Client: My target is a BRCT domain-containing protein from Enterococcus cecorum, possibly just one domain of it: MKQKYFVLTGRLNTMKREEAVRFIQEHGGIVQSMVTEKTDYLIVGSFQVNLFNQQHLSRKRKMANKLVEAGCEIHIINEEQLLSWMNDIGTA

My starting nanobody is: DVQLQESGGGLVQAGGSLRLSCAASGSVSSFINLGWWRQAPGKEREFVARIDSGGDTDLADSVKGRFTISIDSAENTLALQMNRLKPEDTAVYYCFALTRGLYWGQGTQVTVSS

Computed backbone of the complex, before any changes:
Amino acid sequence: MKQKYFVLTGRLNTMKREEAVRFIQEHGGIVQSMVTEKTDYLIVGSFQVNLFNQQHLSRKRKMANKLVEAGCEIHIINEEQLLSWMNDIGTA
Amino acid sequence: DVQLQESGGGLVQAGGSLRLSCAASGSVSSFINLGWWRQAPGKEREFVARIDSGGDTDLADSVKGRFTISIDSAENTLALQMNRLKPEDTAVYYCFALTRGLYWGQGTQVTVSS
């Protein structure tokens, strides 16, 4: 995670958002409040589900998709992928 | 490194109960989060439940009211009590521990027959 820029959106089931932020920061990552051209990873959790939001993309995800189409290298990862990465760090 | 070992899996009829245990090499009271994920054949892993050091719990909607997560400080174990089991609960159950890192157990098979 060293020197990589992260944005979190949605809810994580395995841990609180603040715990994920702390983990990233402890491993040299930088957590941003919004997606920018510097963003390396967008971590997508779940959203509060209702009839109108069930398939709705977050504003952060929409911005990341836009920047990727413009040539930015942003990796969109889900909770399971984050957990796999965190496990690899813990066992390395 | 944290070592985690699940136990208590097996074959049970629908409507039955099982209690899973996860033994940890470190003190369970010192972990930020402890919990369970599961994976059914041919499916992605699914969150089941977590408990934090303050005793706050969260469970997946599919198991609320049927499963209970707890810490046994005397035995230094995490437990998952599974009641009113359904065939859809058939999976390998993995315990996890969050400390400075995220650690997984090897998994225990739970099979629910109709």
């Amino acid at each position: 995670m060293k020197q990589k820029y992260f944005v979190l959106t949605g809810r994580l089931n395995t841990m609180k958002r603040e715990e994920a932020v702390r983990f990233i920061q402890e491993h040299g990552g930088i957590v941003q409040s919004m997606v920018t051209e510097k963003t390396d990873y967008l971590i997508v959790g779940s959203f509060q589900v209702n009839l109108f939001n069930q398939q709705h993309l977050s504003r952060k995800r929409k911005m990341a998709n836009k920047l990727v189409e413009a040539g930015c290298e942003i990796h969109i990862i889900n909770e399971e992928q984050l957990l796999s990465w965190m496990n690899d760090i813990g066992t390395a | 490194d944290v070592q985690l070992q699940e136990s208590g899996g097996g074959l049970v009829q629908a409507g039955g109960s099982l209690r899973l245990s996860c033994a940890a090499s470190g003190s369970v009271s010192s972990f930020i989060n402890l919990g369970w994920w599961r994976q059914a054949p041919g499916k992605e892993r699914e969150f089941v439940a977590r408990i934090d050091s303050g005793g706050d719990t969260d469970l997946a909607d599919s198991v609320k009211g049927r499963f209970t997560i707890s810490i046994d400080s005397a035995e230094n174990t995490l437990a998952l009590q599974m009641n009113r089991l359904k065939p859809e609960d058939t999976a390998v159950y993995y315990c996890f521990a969050l400390t400075r890192g995220l650690y997984w157990g090897q998994g225990t098979q739970v099979t629910v027959s109709s």

How does it sit?

Consultant: Every structure and binding outcome here is predicted by a model rather than measured. Numbering runs sequentially along each chain, without an antibody scheme.

The binder covers a target loop and neighbouring helices. Its W37, F47, R50, F96 and L98 gather around target loop residues N13, T14 and M15, while its D52 and D58 form salt bridges with target K16 and R11. Binder I32 and N33 meet target E19, and binder L102, Y103 and W104 lie along the helical stretch from target L83 to G90.

Client: What does a first step of L98R+Y103H, both in CDR3, do?

Consultant: It is predicted to diminish binding, so the start remains the incumbent, the design to beat. Binder L98 rests against target M15, and binder Y103 against target G90. The variant cannot be placed reliably. A charged arginine may suit methionine less than leucine does, but the swaps are not separated.

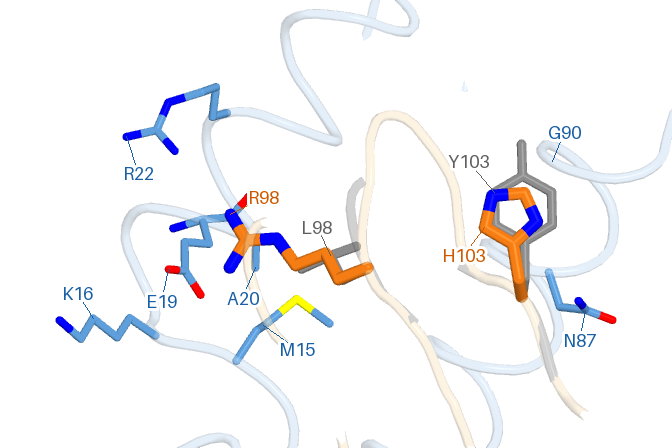
L98R+Y103H is overlaid on the earlier pose near target M15 and G90, with old side chains gray, new ones orange and target residues blue. In every panel, a dashed line is a polar contact in that particular model; the text goes by what most predictions agree on, which may be fewer bonds.

Client: What about D58E+L102I, in CDR2 and CDR3?

Consultant: The pair is about level by the score, and the incumbent stays. Binder E58, a slightly longer acid, preserves the salt bridge to target R11. Binder I102 touches target M86 and N87 but lacks leucine's contact with L83 and its backbone hydrogen bond to N87. These conservative swaps seem tolerated together.

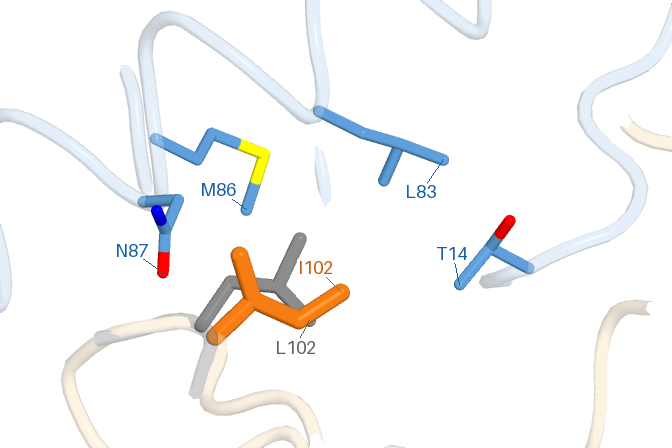
L102I is shown beside target T14, L83, M86 and N87.

Client: And N33S+R50N, in CDR1 and CDR2?

Consultant: That step is inferior by the score and is dropped. In the incumbent, N33 hydrogen-bonds to target E19, while R50 bonds to the backbone of target N13 and touches T14. Both replacements are shorter and may fall short of those partners, though there is no dependable pose to confirm it.

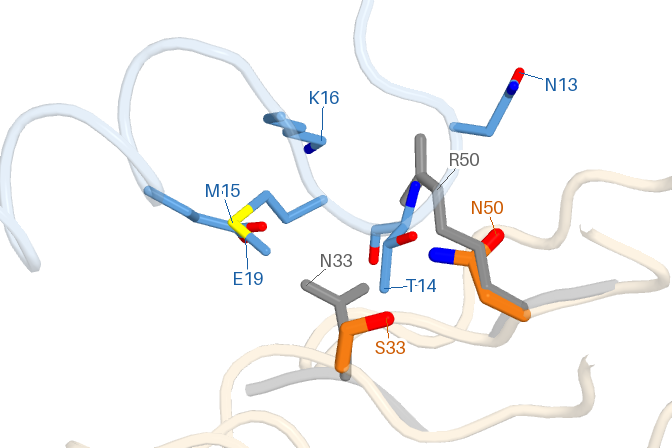
N33S+R50N is laid onto the earlier pose near target N13, T14 and E19.

Client: How does N33W fare alone?

Consultant: Predicted binding diminishes, so asparagine stays. The variant's placement is uncertain, but I suspect a bulky indole fits poorly where the small amide bonds to target E19.

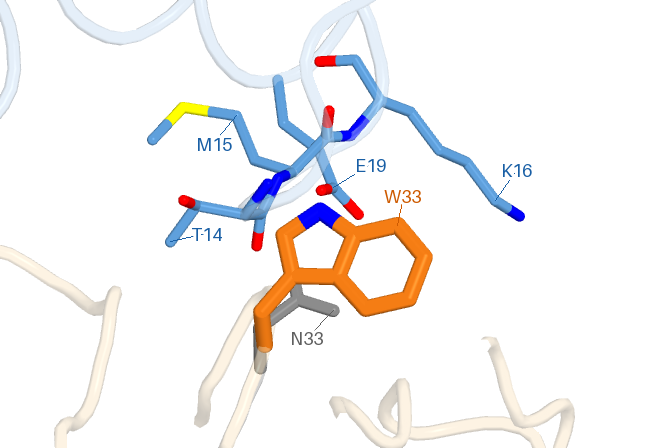
N33W is overlaid on the earlier pose beside target T14, M15, K16 and E19.

Client: What happens with I32R+L102M, in CDR1 and CDR3?

Consultant: It is predicted to boost binding and becomes the incumbent. Where binder I32 touches target E19, the longer R32 reaches target E26 for a salt bridge, lying against target R22 despite their shared charge. Binder M102 retains the contact with target M86 and the backbone bond to N87, but leaves L83.

Elsewhere, binder D56 gains a salt bridge to target K16, and binder N33 trades its bond to target E19 for contact with M15. The new charge pairs plausibly help, but neither swap can take sole credit.

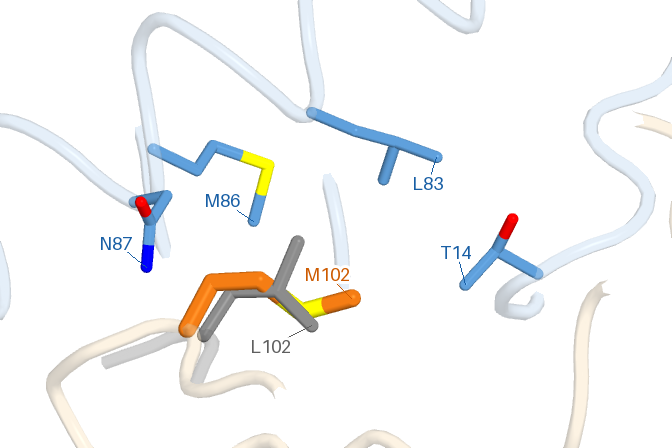
L102M appears with target T14, L83, M86 and N87.

Client: From there, what of F96W+R100Q in CDR3?

Consultant: It is far inferior by the score, and neither swap is kept. Binder F96 sits against target T14, and the backbone of binder R100 bonds to target H27. No trustworthy pose emerges. Tryptophan might crowd the target loop, or glutamine might forfeit a useful positive charge near target E26.

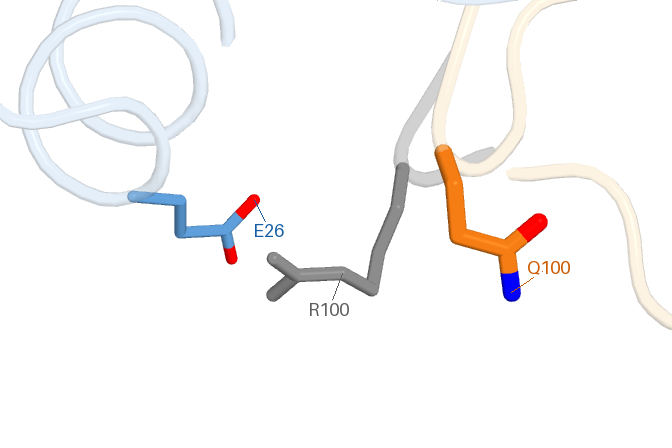
R100Q is drawn next to target E26.

Client: And R32H+Y103E?

Consultant: Binding is expected to diminish sharply, leaving the incumbent in place. The new contacts are unknown. Histidine, shorter and mostly neutral, is unlikely to reproduce arginine's salt bridge to target E26. Glutamate removes the tyrosine that covers target G90 and T91 and bonds to the G90 backbone. Either loss could matter.

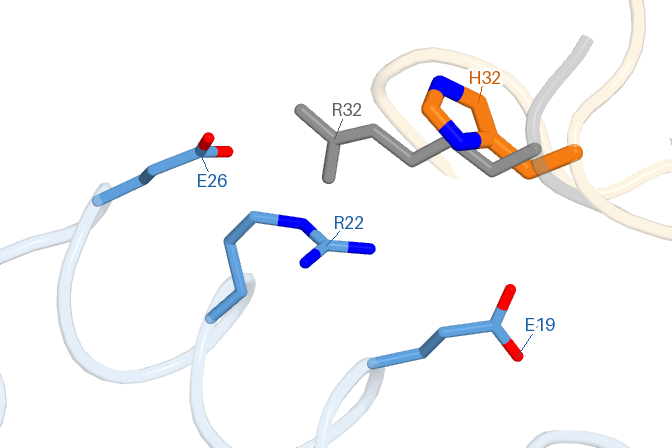
R32H is shown among target E19, R22 and E26.

Client: How about F96T+L98D?

Consultant: By the score this is much inferior, so it is set aside. Binder F96 meets target T14, and binder L98 now touches target M15 and F23. The variant has no reliable placement, but shrinking the ring and putting an acid against those greasy side chains probably undermines a hydrophobic patch.

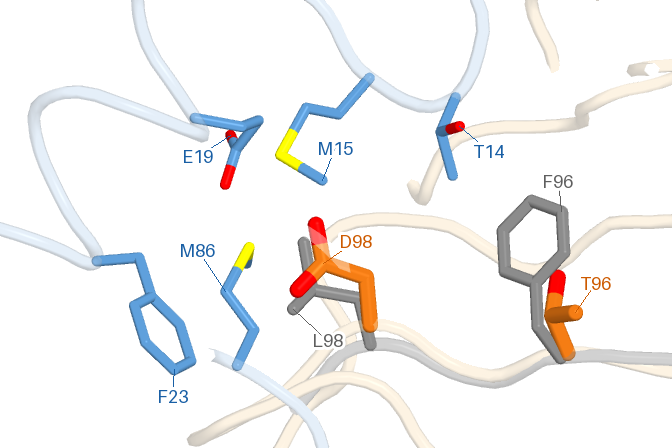
F96T+L98D is superimposed on the earlier pose near target T14, M15 and F23.

Client: What does R50L+Y103F give?

Consultant: It greatly diminishes predicted binding and is not carried forward. Leucine removes the binder's positive charge near target R11, but its side chain cannot hydrogen-bond to the target's N13 backbone. Phenylalanine likewise lacks the hydroxyl that bonds to target G90. Those lost bonds may outweigh any relief from repulsion, though the pose is unresolved.

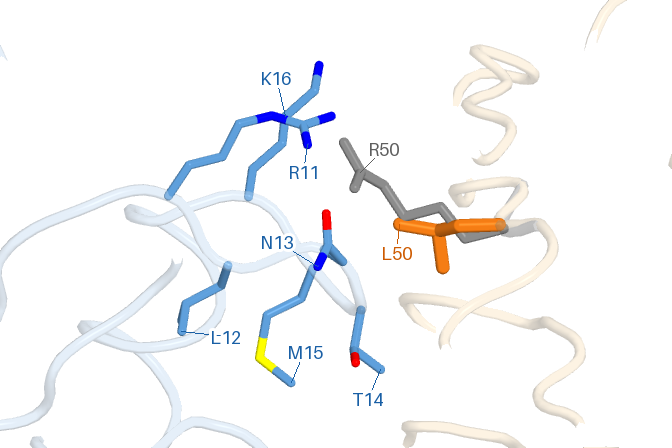
R50L is laid onto the earlier pose along target residues R11 to K16.

Client: And R50I+D56E, both in CDR2?

Consultant: This step is also far inferior by the score, so the incumbent holds. Isoleucine cannot supply arginine's bond to the target backbone, and glutamate lengthens the acid paired with target K16. There is no credible pose to inspect. Every replacement of binder R50 so far accompanies a setback, which suggests it matters, although each has a partner swap.

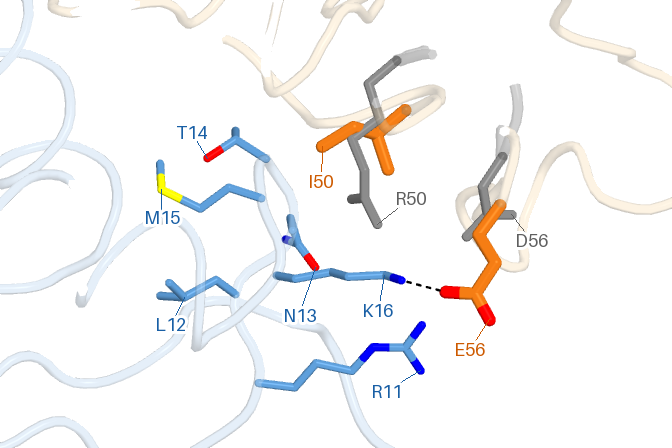
R50I+D56E is shown with target R11, N13, M15 and K16.

Client: What about D56M by itself?

Consultant: It is predicted to diminish binding severely, and aspartate stays. Neutral methionine cannot form the salt bridge to target K16. Although its own contacts are uncertain, this single swap points to that charge pair as an important anchor.

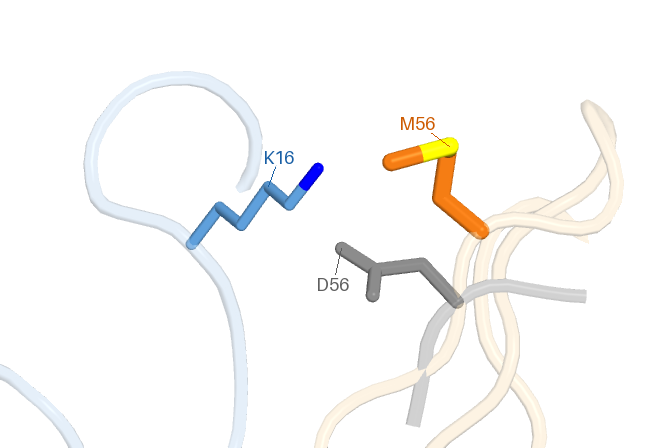
D56M is drawn beside target K16.

Client: How does D52P+Y103T compare?

Consultant: It comes out far inferior by the score and is discarded. Proline removes the binder's other acid paired with target K16 and may distort CDR2. Threonine offers much less surface than tyrosine to target G90 and T91. Without a settled pose, I cannot divide the blame.

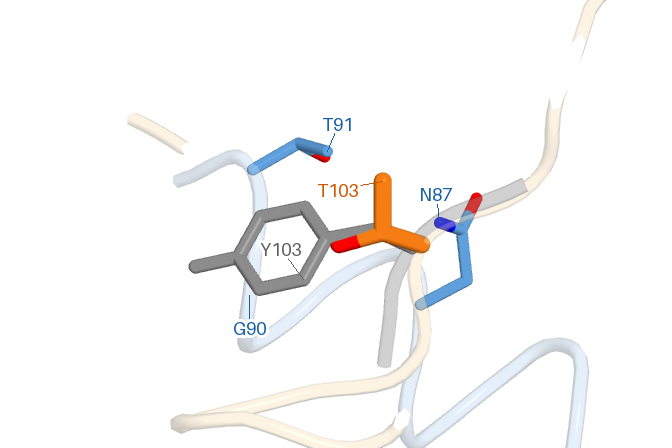
Y103T is overlaid on the earlier pose near target N87, G90 and T91.

Client: What follows from N33S+D58K?

Consultant: The result is superior by the score, and both swaps join the incumbent. Binder S33 hydrogen-bonds to the backbone of target T14, replacing asparagine's contact with M15. Binder K58 gives up the salt bridge to target R11 and bonds to N13 instead.

Binder R50 also gains a bond to the target's L12 backbone and no longer sits close to R11, while binder D52 touches target K16 without a salt bridge. Better hydrogen bonding along the loop may repay the lost charge pairs. The earlier setback with N33S may therefore reflect R50N or the different background.

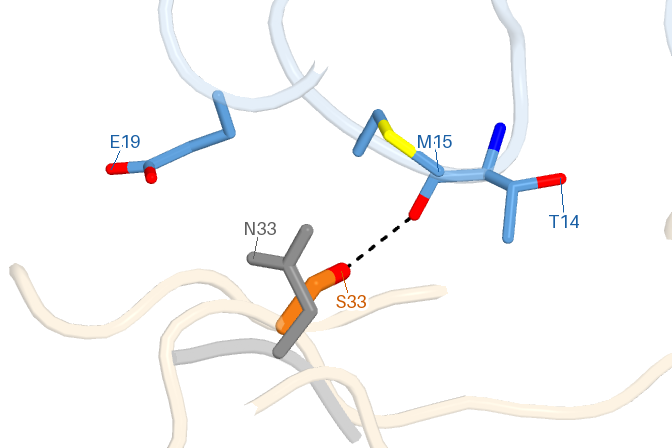
N33S appears beside target T14, M15 and E19.

Client: And M102F?

Consultant: This swap boosts predicted binding and is carried forward. Binder F102 keeps methionine's contact with target M86 and its backbone bond to N87, and adds packing against target T14, L83 and N87. The ring appears to fill the space between the target's loop and helix more fully, even as binder R45 loses touch with target E80.

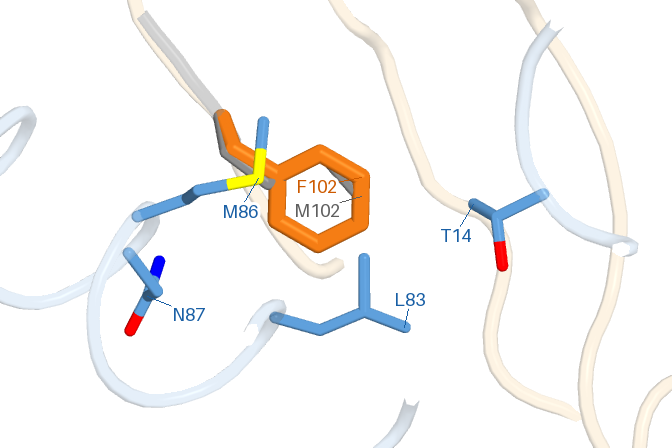
M102F is shown among target T14, L83, M86 and N87.

Client: What does Y103K do next door?

Consultant: It is inferior by the score, so tyrosine remains. Lysine touches target G90 and bonds to its backbone, but misses T91. The backbone bonds from binder R100 to target H27 and from binder F102 to target N87 also disappear, suggesting that tyrosine helps position CDR3.

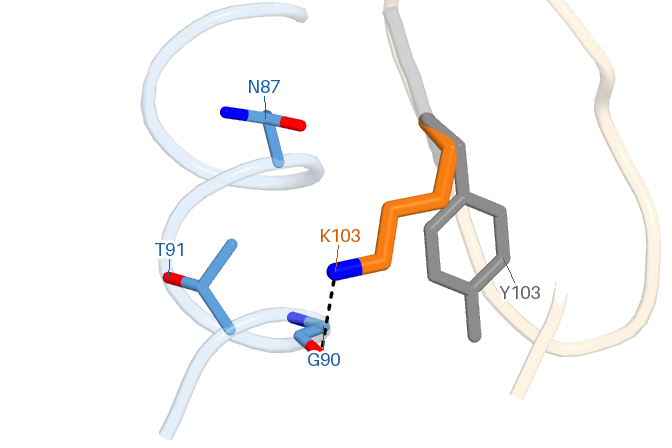
Y103K is drawn with target N87, G90 and T91.

Client: How about R32N+G101K, in CDR1 and CDR3?

Consultant: Modelled binding diminishes greatly, and the incumbent stands. Binder N32 still touches target E19 but loses R22 and the salt bridge to E26. Binder G101 only grazes target F23 and G90, whereas K101 rests against G90. Farther away, binder R50 loses its bond to target L12, and binder D52 and D56 lose their contacts with target K16. Either swap might be shifting the wider interface.

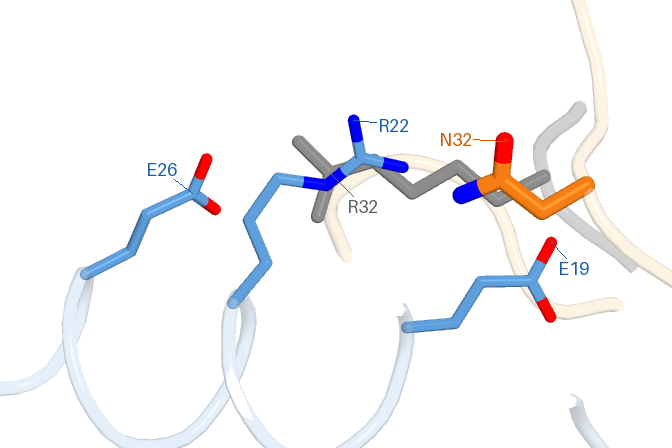
R32N is shown near target E19, R22 and E26.

Client: Which design is best overall?

Consultant: The one carrying I32R+N33S+D58K+L102F, which is far superior to the start by the score and has a confidently predicted interface. Its sequence is: DVQLQESGGGLVQAGGSLRLSCAASGSVSSFRSLGWWRQAPGKEREFVARIDSGGDTKLADSVKGRFTISIDSAENTLALQMNRLKPEDTAVYYCFALTRGFYWGQGTQVTVSS

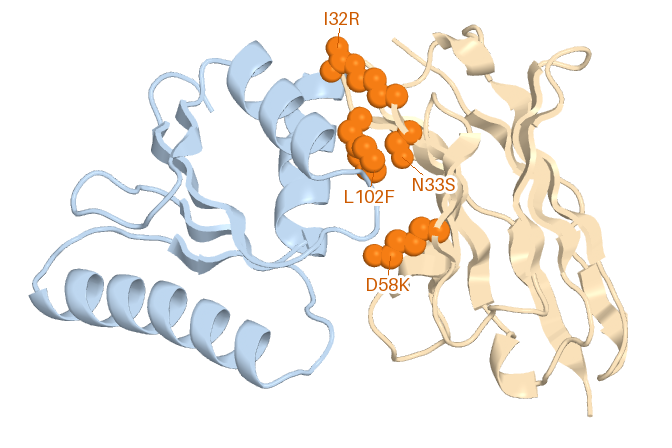
The whole final complex shows the target in pale blue and the binder in pale orange, with side chains changed from the start as orange spheres.

Client: So what does this target want from a binder?

Consultant: The predictions favor hydrogen-bond donors along the target's L12 to T14 loop, supplied by binder R50, K58 and a small S33. They also favor complementary charges, with binder D56 facing target K16 and binder R32 and R100 facing target E26.

Packing comes from aromatic and hydrophobic side chains. Binder W37, F47 and F96 surround target T14, and binder L98 meets target M15 and F23. Along the target's L83 to T91 stretch, the predictions favor binder F102 and Y103, alongside the unchanged W104.

Single swaps argue against tryptophan at binder position 33, methionine in place of the acid at 56, and lysine at 103. Paired swaps suggest, less firmly, avoiding charge at 98, resizing F96, or giving up the arginines at 32 and 50.